The target, a DUF2288 domain-containing protein from Pseudomonadota: MQDEFKSLRDKLHAEFAQVDWKEIERFFSRGMLINVSKELDLLAVAEAMANDDRKSVQFWIDSGGVARMTDDIALDFARRQPALWAVVVAPWILVQERIIH

The starting binder, an antibody Fv: VH: DVQLQESGPSLVKPSQTLSLTCSVTGDPDAVDALSWIRKFPGNRLEYMGFVFLIGEKKYNPSLKSRISITRDTSKNQYYLDLNSVTTEDTATYYCANGPYDYWGQGTLVTVSA VL: DIVLTQSPATLSVTPGNSVSLSCRASQSAFDFLHWYQQKSHESPRLLIKYANERASGIPSRFSGSGSGTDFTLSINSVETEDFGMYFCQQFGFGTMTFGGGTKLEIK

Folding the sequences together gives this model.
Amino acid sequence: MQDEFKSLRDKLHAEFAQVDWKEIERFFSRGMLINVSKELDLLAVAEAMANDDRKSVQFWIDSGGVARMTDDIALDFARRQPALWAVVVAPWILVQERIIH
Amino acid sequence: DVQLQESGPSLVKPSQTLSLTCSVTGDPDAVDALSWIRKFPGNRLEYMGFVFLIGEKKYNPSLKSRISITRDTSKNQYYLDLNSVTTEDTATYYCANGPYDYWGQGTLVTVSA
Amino acid sequence: DIVLTQSPATLSVTPGNSVSLSCRASQSAFDFLHWYQQKSHESPRLLIKYANERASGIPSRFSGSGSGTDFTLSINSVETEDFGMYFCQQFGFGTMTFGGGTKLEIK
Repeated sequence: MQDEFKSLRDKLHAEFAQVDWKEIERFFSRGMLINVSKELDLLAVAEAMANDDRKSVQFWIDSGGVARMTDDIALDFARRQPALWAVVVAPWILVQERIIH
Repeated sequence: DVQLQESGPSLVKPSQTLSLTCSVTGDPDAVDALSWIRKFPGNRLEYMGFVFLIGEKKYNPSLKSRISITRDTSKNQYYLDLNSVTTEDTATYYCANGPYDYWGQGTLVTVSA
Repeated sequence: DIVLTQSPATLSVTPGNSVSLSCRASQSAFDFLHWYQQKSHESPRLLIKYANERASGIPSRFSGSGSGTDFTLSINSVETEDFGMYFCQQFGFGTMTFGGGTKLEIK
């Protein structure tokens, strides 16, 4: 693992946050939210986007695991108020519903 | 409604620092990302960089050794500093809100001896 | 870096006719591509976001299509207020870049 890659992963992890929908809702209206499915590793997706790994991102988009936040998902989050993870990969905020055991 | 307005000098000498201000009025809370874009003579647009609400910055790699974008949230102002300018930096400079639905009117900056 | 190539550089059209403007990306831009209009002495105006979604207030005669590397802006029945510059922009992935622009002018 390159020193640059390791340092970037540490930065992304440091910005990892638990959020409420109300805290990020305005970014949805601005088109800045990316939904990441529960099955994916949020930090792995964030790293791939930060490193311009278009092949990995294309694979996740094609499989439905990564997509711009839709009205349906936003409405669901507003109604259910699930626990959410968020990480910033400018200009995006990647959002994933937390799995709580 | 959000209004963006660029201000600063219209003439800068080569080797100096170009400093511009973007002032936000109307609804400053609607500005979550503020970008600087410039338009060269000949109608070419260049993305320069931006600052995101939480302070994260991203610069065009071609400028990253010379550019600084900062903000003062208490004044609702964003700043562009471009160091060591040359005549090739002559352009109209714009600030724009992401997702780029609000743009300033632009300010022409000429770099000339 | 992703390069966006717009063609043609200039397009002359008689009002009432329809046109298509091309933007080609050197690498996949997915659907993270926006279209802007800039008239003389005005700031750019967002027309189409994410390749095919009209921005608020944009007339239905404007439409966008494409994904990946080939994108098209279509203007059906061009009106006199439509003349000016049109730019595509890759947004949100890698380095943000603009195309070189297409000038739409009256024939």

At the starting site, VH faced the target's Arg26, Phe27, Arg30, Met32, Val88 and Ala90. VL covered Pro91, Trp92, Arg68 and the helix bearing Arg54, Val57, Gln58 and Ile61. Binder residues are marked VH or VL and numbered sequentially along each chain; unmarked residues are the target's.

All structures and binding outcomes here were computed, and none was measured. Each trial mutated the reference, the best design so far, which was replaced only when a variant improved on it.

## Trial 1

VL Y50T with VL F91R gave a binder predicted to be looser than the reference. VL Thr50 hydrogen-bonded to Arg68 but lost the tyrosine's contacts with Gly31 and Trp92. VL Arg91 only grazed Pro91 and Trp92, where phenylalanine had packed. Removing two rings from this nonpolar patch probably cost more than the new bond returned.

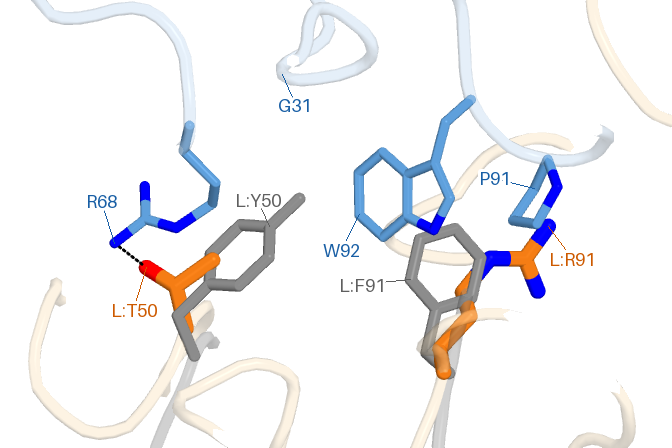
VL Y50T and F91R near Gly31, Arg68, Pro91 and Trp92, with old side chains gray, new ones orange and target residues blue. Only one of the repeated predictions is pictured each time, with dashes for its possible hydrogen bonds; the text counts only contacts that most of the models share.

## Trial 2

The model suggested that VH P99D with VL D31W lowered affinity. VH Asp99 turned packing against Arg30 into a salt bridge. VL Trp31 lay against Ile61, Ala67 and Arg68, but gave up the aspartate's salt bridge to Arg68, and VL Phe32 lost that arginine too. Arg68 may prefer an acid to extra bulk.

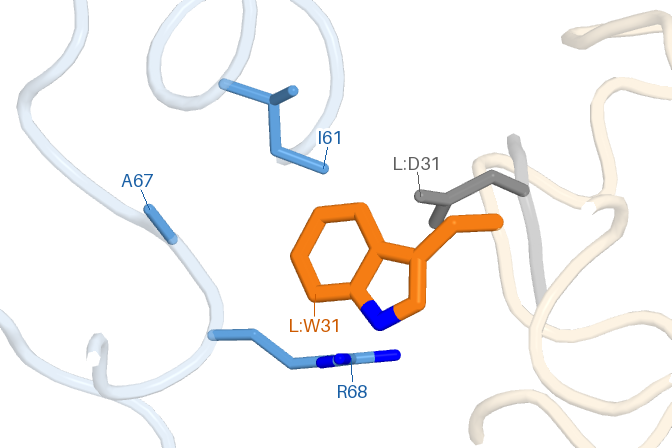
VL D31W beside Ile61, Ala67 and Arg68.

## Trial 3

The predicted effect of VL A29G with VL E53M was strongly detrimental. VL Met53 found nothing to replace the glutamate's salt bridge to Arg68. VL residue 29 had little contact either way, but its loop shifted: VL Ser28 lost its hydrogen bonds to Arg54 and Gln58, and VL Phe30 left Arg54 for Ile34, Met49 and Val66. Glycine may have loosened the loop.

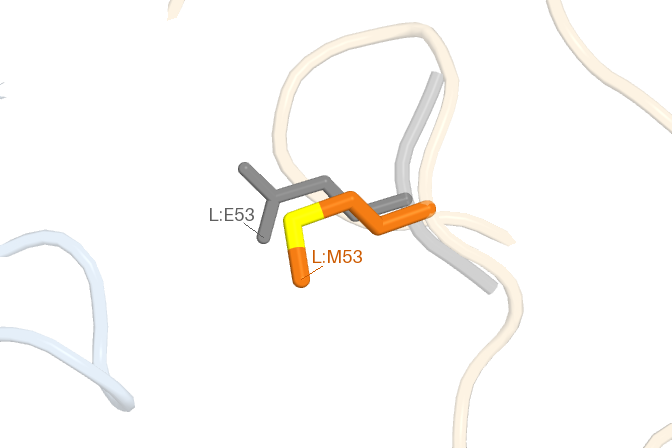
VL E53M, with the old binder overlaid on the new pose and no target residue near enough to draw.

## Trial 4

With VH F52E and VH E56D, the modelled binder was looser than the reference. VH Phe52 had rested on Met32 and Val88, a greasy surface ill suited to a charge, and the glutamate merely brushed Arg9 and His13. VH residue 56 traded packing on Ala90 for a hydrogen bond to His13.

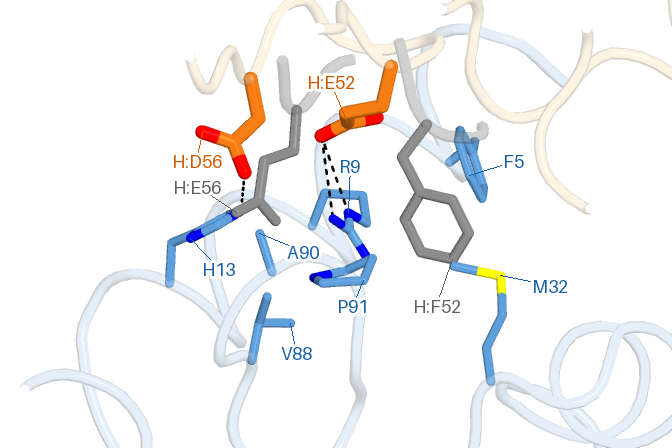
VH F52E and E56D among Arg9, His13, Met32, Val88 and Ala90.

## Trial 5

The model put affinity far lower after VL A29M and VL F32Q. VL Gln32 kept Trp92 and bonded to the Gly31 backbone, but lost the ring's packing on Arg68. VL Met29 made only glancing contacts, while VL Ser28 and VL Phe30 shifted as in trial 3. Seeing that shift with both smaller and larger replacements suggests VL Ala29 helped set the loop's shape.

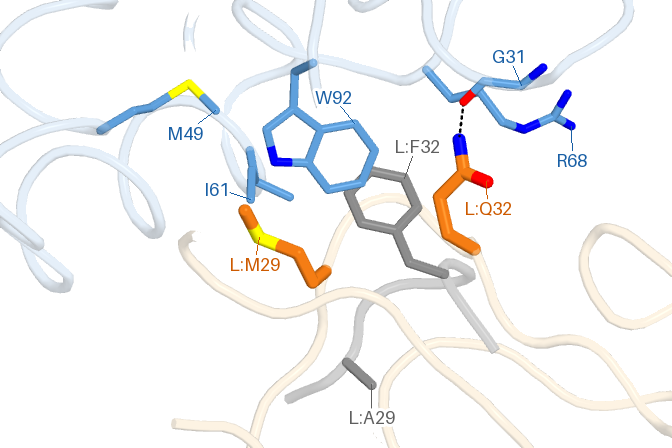
VL A29M and F32Q near Gly31, Met49, Ile61, Arg68 and Trp92, with the old binder overlaid on the new pose.

## Trial 6

The computed effect of VH A33Y with VH G98W was roughly neutral. Neither original residue had a lasting contact. Both new rings packed against Met32 and Pro91, with hydrogen bonds from VH Tyr33 to the Pro91 backbone and from the VH Trp98 backbone to Arg30. The contacts do not explain why this brought no gain, and the starting design remained the reference.

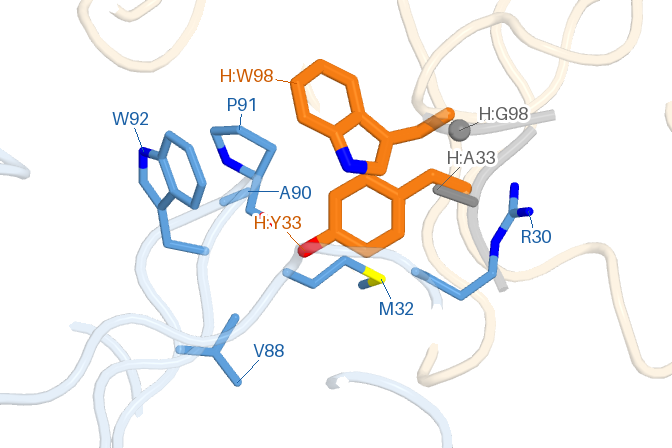
VH A33Y and G98W beside Arg30, Met32 and Pro91.

## Trial 7

VL F93W with VL T95P produced a looser predicted binder. VL Trp93 kept Asp52, Arg54 and Val57 but lost Met49, and VL residue 95 stayed off the target. VL Ser28 again lost both hydrogen bonds. Either the larger ring or the rigid proline could have disturbed the fit along this helix.

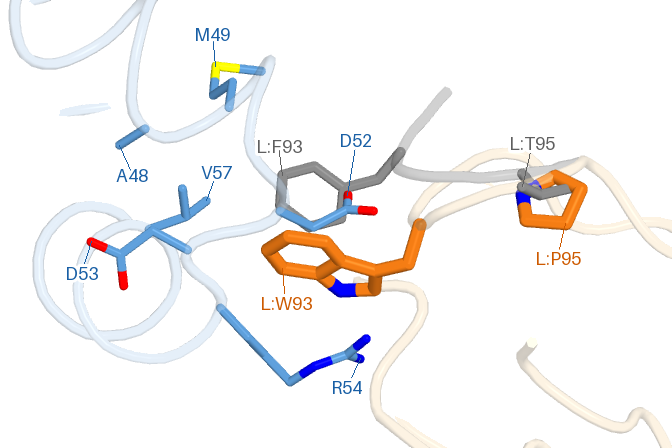
VL F93W and T95P near Met49, Asp52, Arg54 and Val57.

## Trial 8

The model suggested that VH N97Y with VL F91M raised affinity. Where the asparagine had no stable contact, VH Tyr97 packed against Arg30 and hydrogen-bonded to it. VH Tyr100 bonded to the Arg30 backbone and VH Asp101 gained a salt bridge to its side chain, although VH Asp32 lost its bridge to Arg26. VL Met91 preserved the nonpolar packing on Pro91 and Trp92.

Surrounding Arg30 is a plausible source of the gain, but neither mutation was tested alone. Both entered the new reference.

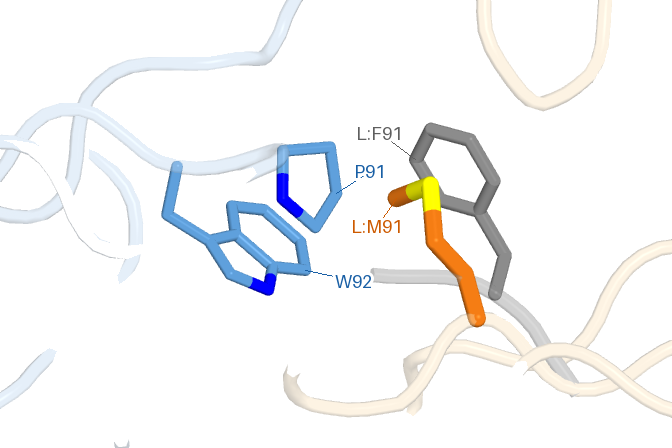
VL F91M against Pro91 and Trp92.

## Trial 9

The predicted effect of VH I54Q with VL F30I was a large loss of binding. VH Ile54 had been packing on Arg9, Leu12 and Val88, and glutamine held none of them. VL Ile30 kept Val57 and Ile61 but no longer reached Arg54 or Gln58, suggesting that spanning this helix takes a ring. The recent VH Tyr100 and VH Asp101 bonds to Arg30 also disappeared.

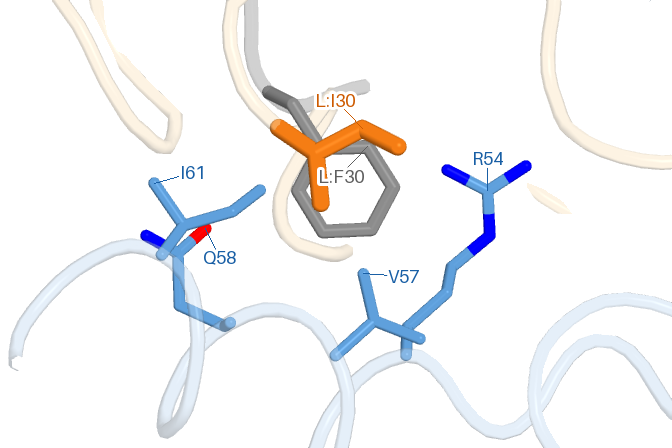
VL F30I beside Arg54, Val57, Gln58 and Ile61.

## Trial 10

With VH F52H and VH I54L, the binder was predicted to be about as tight as the reference. VH His52 retained Ala90 and Pro91 but dropped Met32, Val88 and Ile93. VH Leu54 moved to Leu8, Phe27 and Ile93, and the loop added hydrogen bonds to Arg9 and Ala90. Gains and losses may have cancelled, and neither mutation was kept.

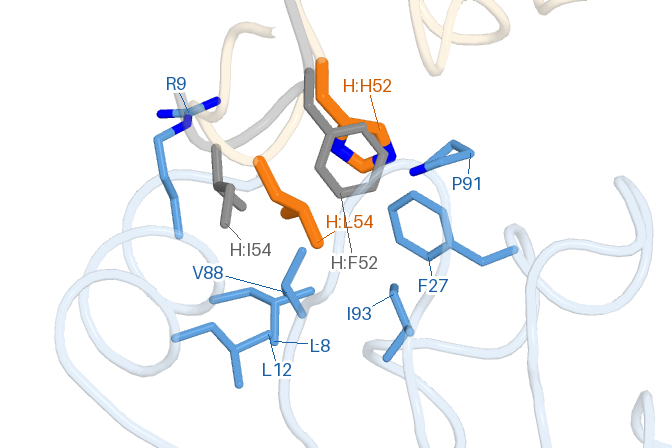
VH F52H and I54L among Leu8, Phe27, Val88, Pro91 and Ile93.

## Trial 11

According to the model, VH Y100F with VL F93W reduced affinity. Without its hydroxyl, VH residue 100 lost the hydrogen bond to the Arg30 backbone and hardly met that residue. VL Trp93 touched Met49, Val57 and Trp92, just as phenylalanine had. The missing bond is the visible cost, though the tryptophan may have contributed.

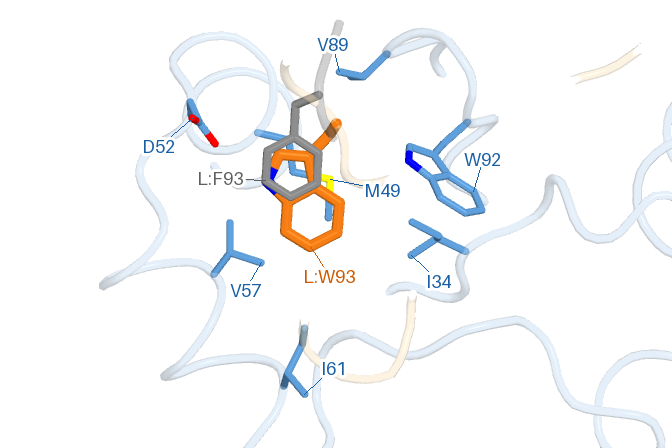
VL F93W near Met49, Val57 and Trp92.

## Trial 12

The computed effect of VH L53E with VL Y50D was unfavorable. Both acids formed salt bridges, VH Glu53 with Arg26 and VL Asp50 with Arg68. However, the leucine's packing on Phe5 and Phe27 vanished, as did the tyrosine's contacts with Gly31 and Trp92. VL Glu53 also lost its own bridge to Arg68, so the new acid seems only to have displaced an existing one.

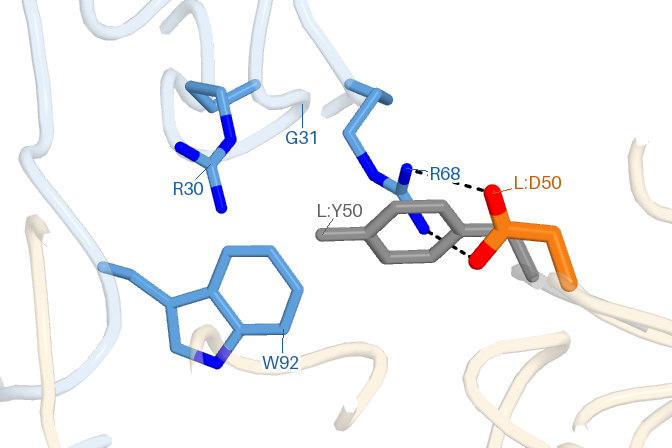
VL Y50D beside Arg30, Gly31, Arg68 and Trp92.

## Trial 13

VH I54N with VL G94Q gave a binder predicted to be tighter than the reference. VH Asn54 kept only Leu12 of the isoleucine's partners. VL Gln94 gave up the glycine's backbone bond with Ala90, instead packing on Ala50 and bonding to its backbone. VH Lys58 took up a bond to the Ala90 backbone, VL Gln90 bonded to Arg54, and VH Phe50 reached Pro91.

This wider polar network probably outweighed the lost packing, though the credit cannot be divided. Both mutations were carried forward.

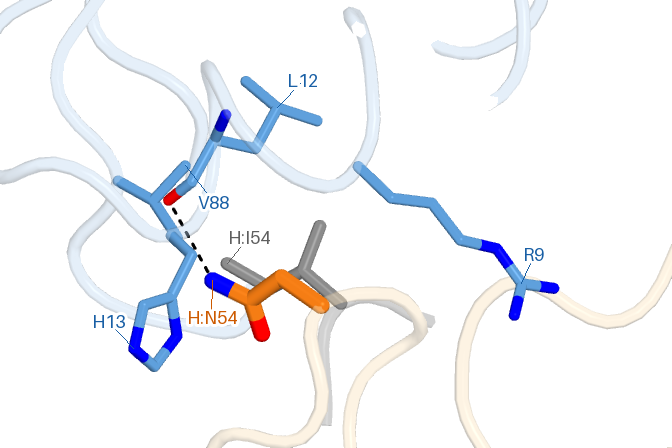
VH I54N near Arg9, Leu12, His13 and Val88.

## Trial 14

The model indicated lower affinity for VL F30Y with VL F93W. VL Tyr30 held Val57, Gln58 and Ile61 but lost Arg54, as did VL Gln90. VL Trp93 again found no new partner. The helix seemed to have no use for either enlargement.

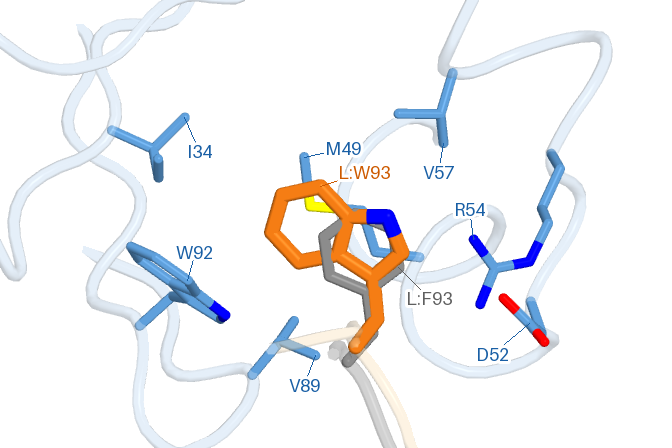
VL F93W among Met49, Arg54, Val57 and Trp92.

## Trial 15

The predicted effect of VL D31E with VL G92F was severely detrimental. VL Glu31 preserved the Arg68 salt bridge. VL Phe92 kept the backbone bond to Trp92 and added packing on Met49, Val57 and Trp92, the surface VL Phe93 already used. Crowding is a possible cause: VL Phe93 shifted toward Asp52 and Arg54, VL Phe30 lost Arg54, and VH Lys58 lost Ala90.

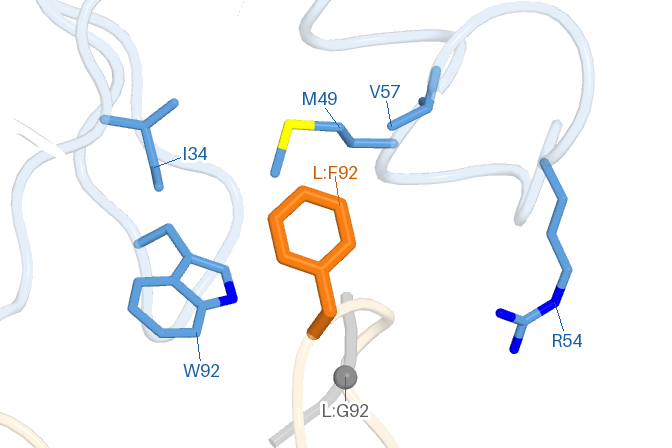
VL G92F against Met49, Val57 and Trp92.

## Trial 16

With VH A33L and VL M91N, the modelled binder was looser than the reference. VH Leu33 gained packing on Pro91, while VL Asn91 lost it and kept only Trp92. As with arginine in trial 1, a polar residue at VL position 91 appeared to cover this patch poorly.

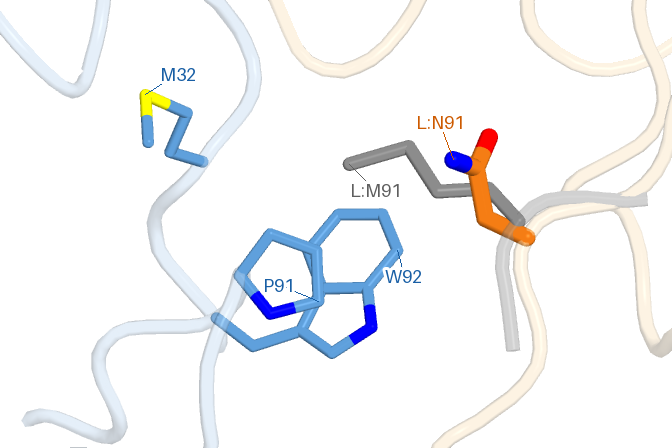
VL M91N near Met32, Pro91 and Trp92.

## Trial 17

The model suggested that VL F30V with VL D31Y cut affinity sharply. VL Val30 reached only Ile61, abandoning Arg54, Val57 and Gln58. VL Tyr31 packed on Ile61 and Arg68 and bonded to the arginine's backbone, but the salt bridge was gone. The pair echoed the lost helix coverage of trial 9 and the lost charge pairing of trial 2.

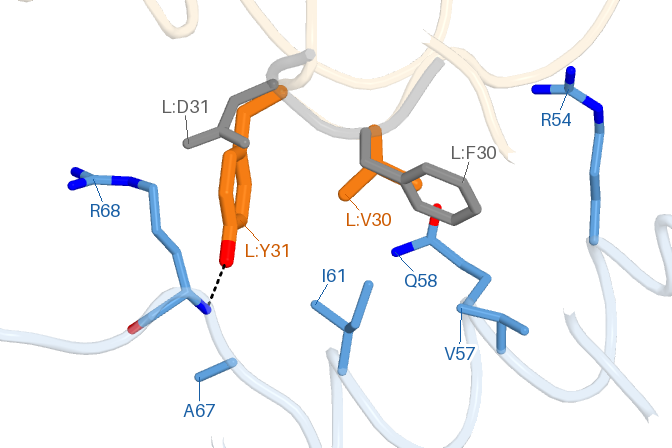
VL F30V and D31Y along Arg54, Val57, Gln58, Ile61 and Arg68.

## Trial 18

The computed effect of VL S28V with VL Y50R was heavily unfavorable. VL Val28 lost the serine's hydrogen bonds to Arg54 and Gln58. VL Arg50 surrendered the tyrosine's packing and its bonds to the Arg30 and Gly31 backbones, and placed a positive charge beside Arg68. Repulsion may explain why the VL Asp31 salt bridge also broke.

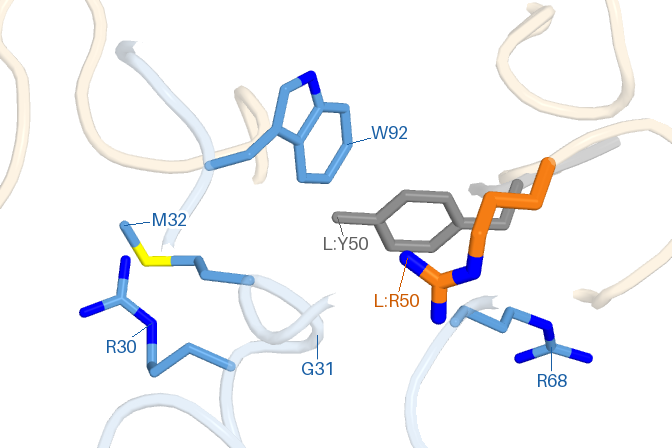
VL Y50R near Arg30, Gly31, Arg68 and Trp92.

## What the target wants

The best design came from trial 13 and carried VH I54N, VH N97Y, VL F91M and VL G94Q. It was predicted to bind far better than the start, with a confidently modelled interface.

Its sequence: VH: DVQLQESGPSLVKPSQTLSLTCSVTGDPDAVDALSWIRKFPGNRLEYMGFVFLNGEKKYNPSLKSRISITRDTSKNQYYLDLNSVTTEDTATYYCAYGPYDYWGQGTLVTVSA VL: DIVLTQSPATLSVTPGNSVSLSCRASQSAFDFLHWYQQKSHESPRLLIKYANERASGIPSRFSGSGSGTDFTLSINSVETEDFGMYFCQQMGFQTMTFGGGTKLEIK

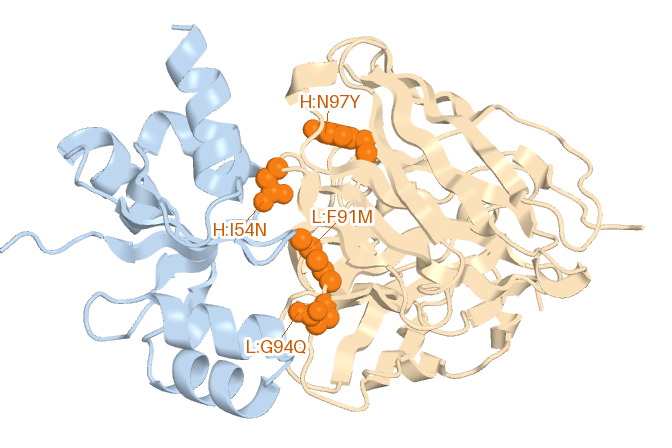
The final complex, with the target pale blue, the binder pale orange and side chains that differ from the start as orange spheres.

Because mutations came in pairs, preferences at single positions remain inferences. The predictions favor meeting the target's arginines with both rings and acids. Arg30 was surrounded by VH Tyr97, VH Tyr100, VH Asp32 and VH Asp101. Arg68 was held by VL Phe32, VL Tyr50, VL Asp31 and VL Glu53.

They also favor nonpolar cover of the right size: phenylalanine at VL 30 and VL 93 along the Val57 helix, methionine at VL 91 on Pro91 and Trp92, and VH Phe52 and VH Leu53 over Met32, Val88 and Phe27. VL Ala29 and VL Gly92 appear best left as they are. Around the edges, VL Ser28, VL Gln90, VL Gln94 and VH Lys58 supplied hydrogen bonds.

The predictions argue against trading established packing for a charge, removing acids from Arg68 or putting a positive charge beside it, shrinking VL Phe30, and adding bulk where the helix is already covered.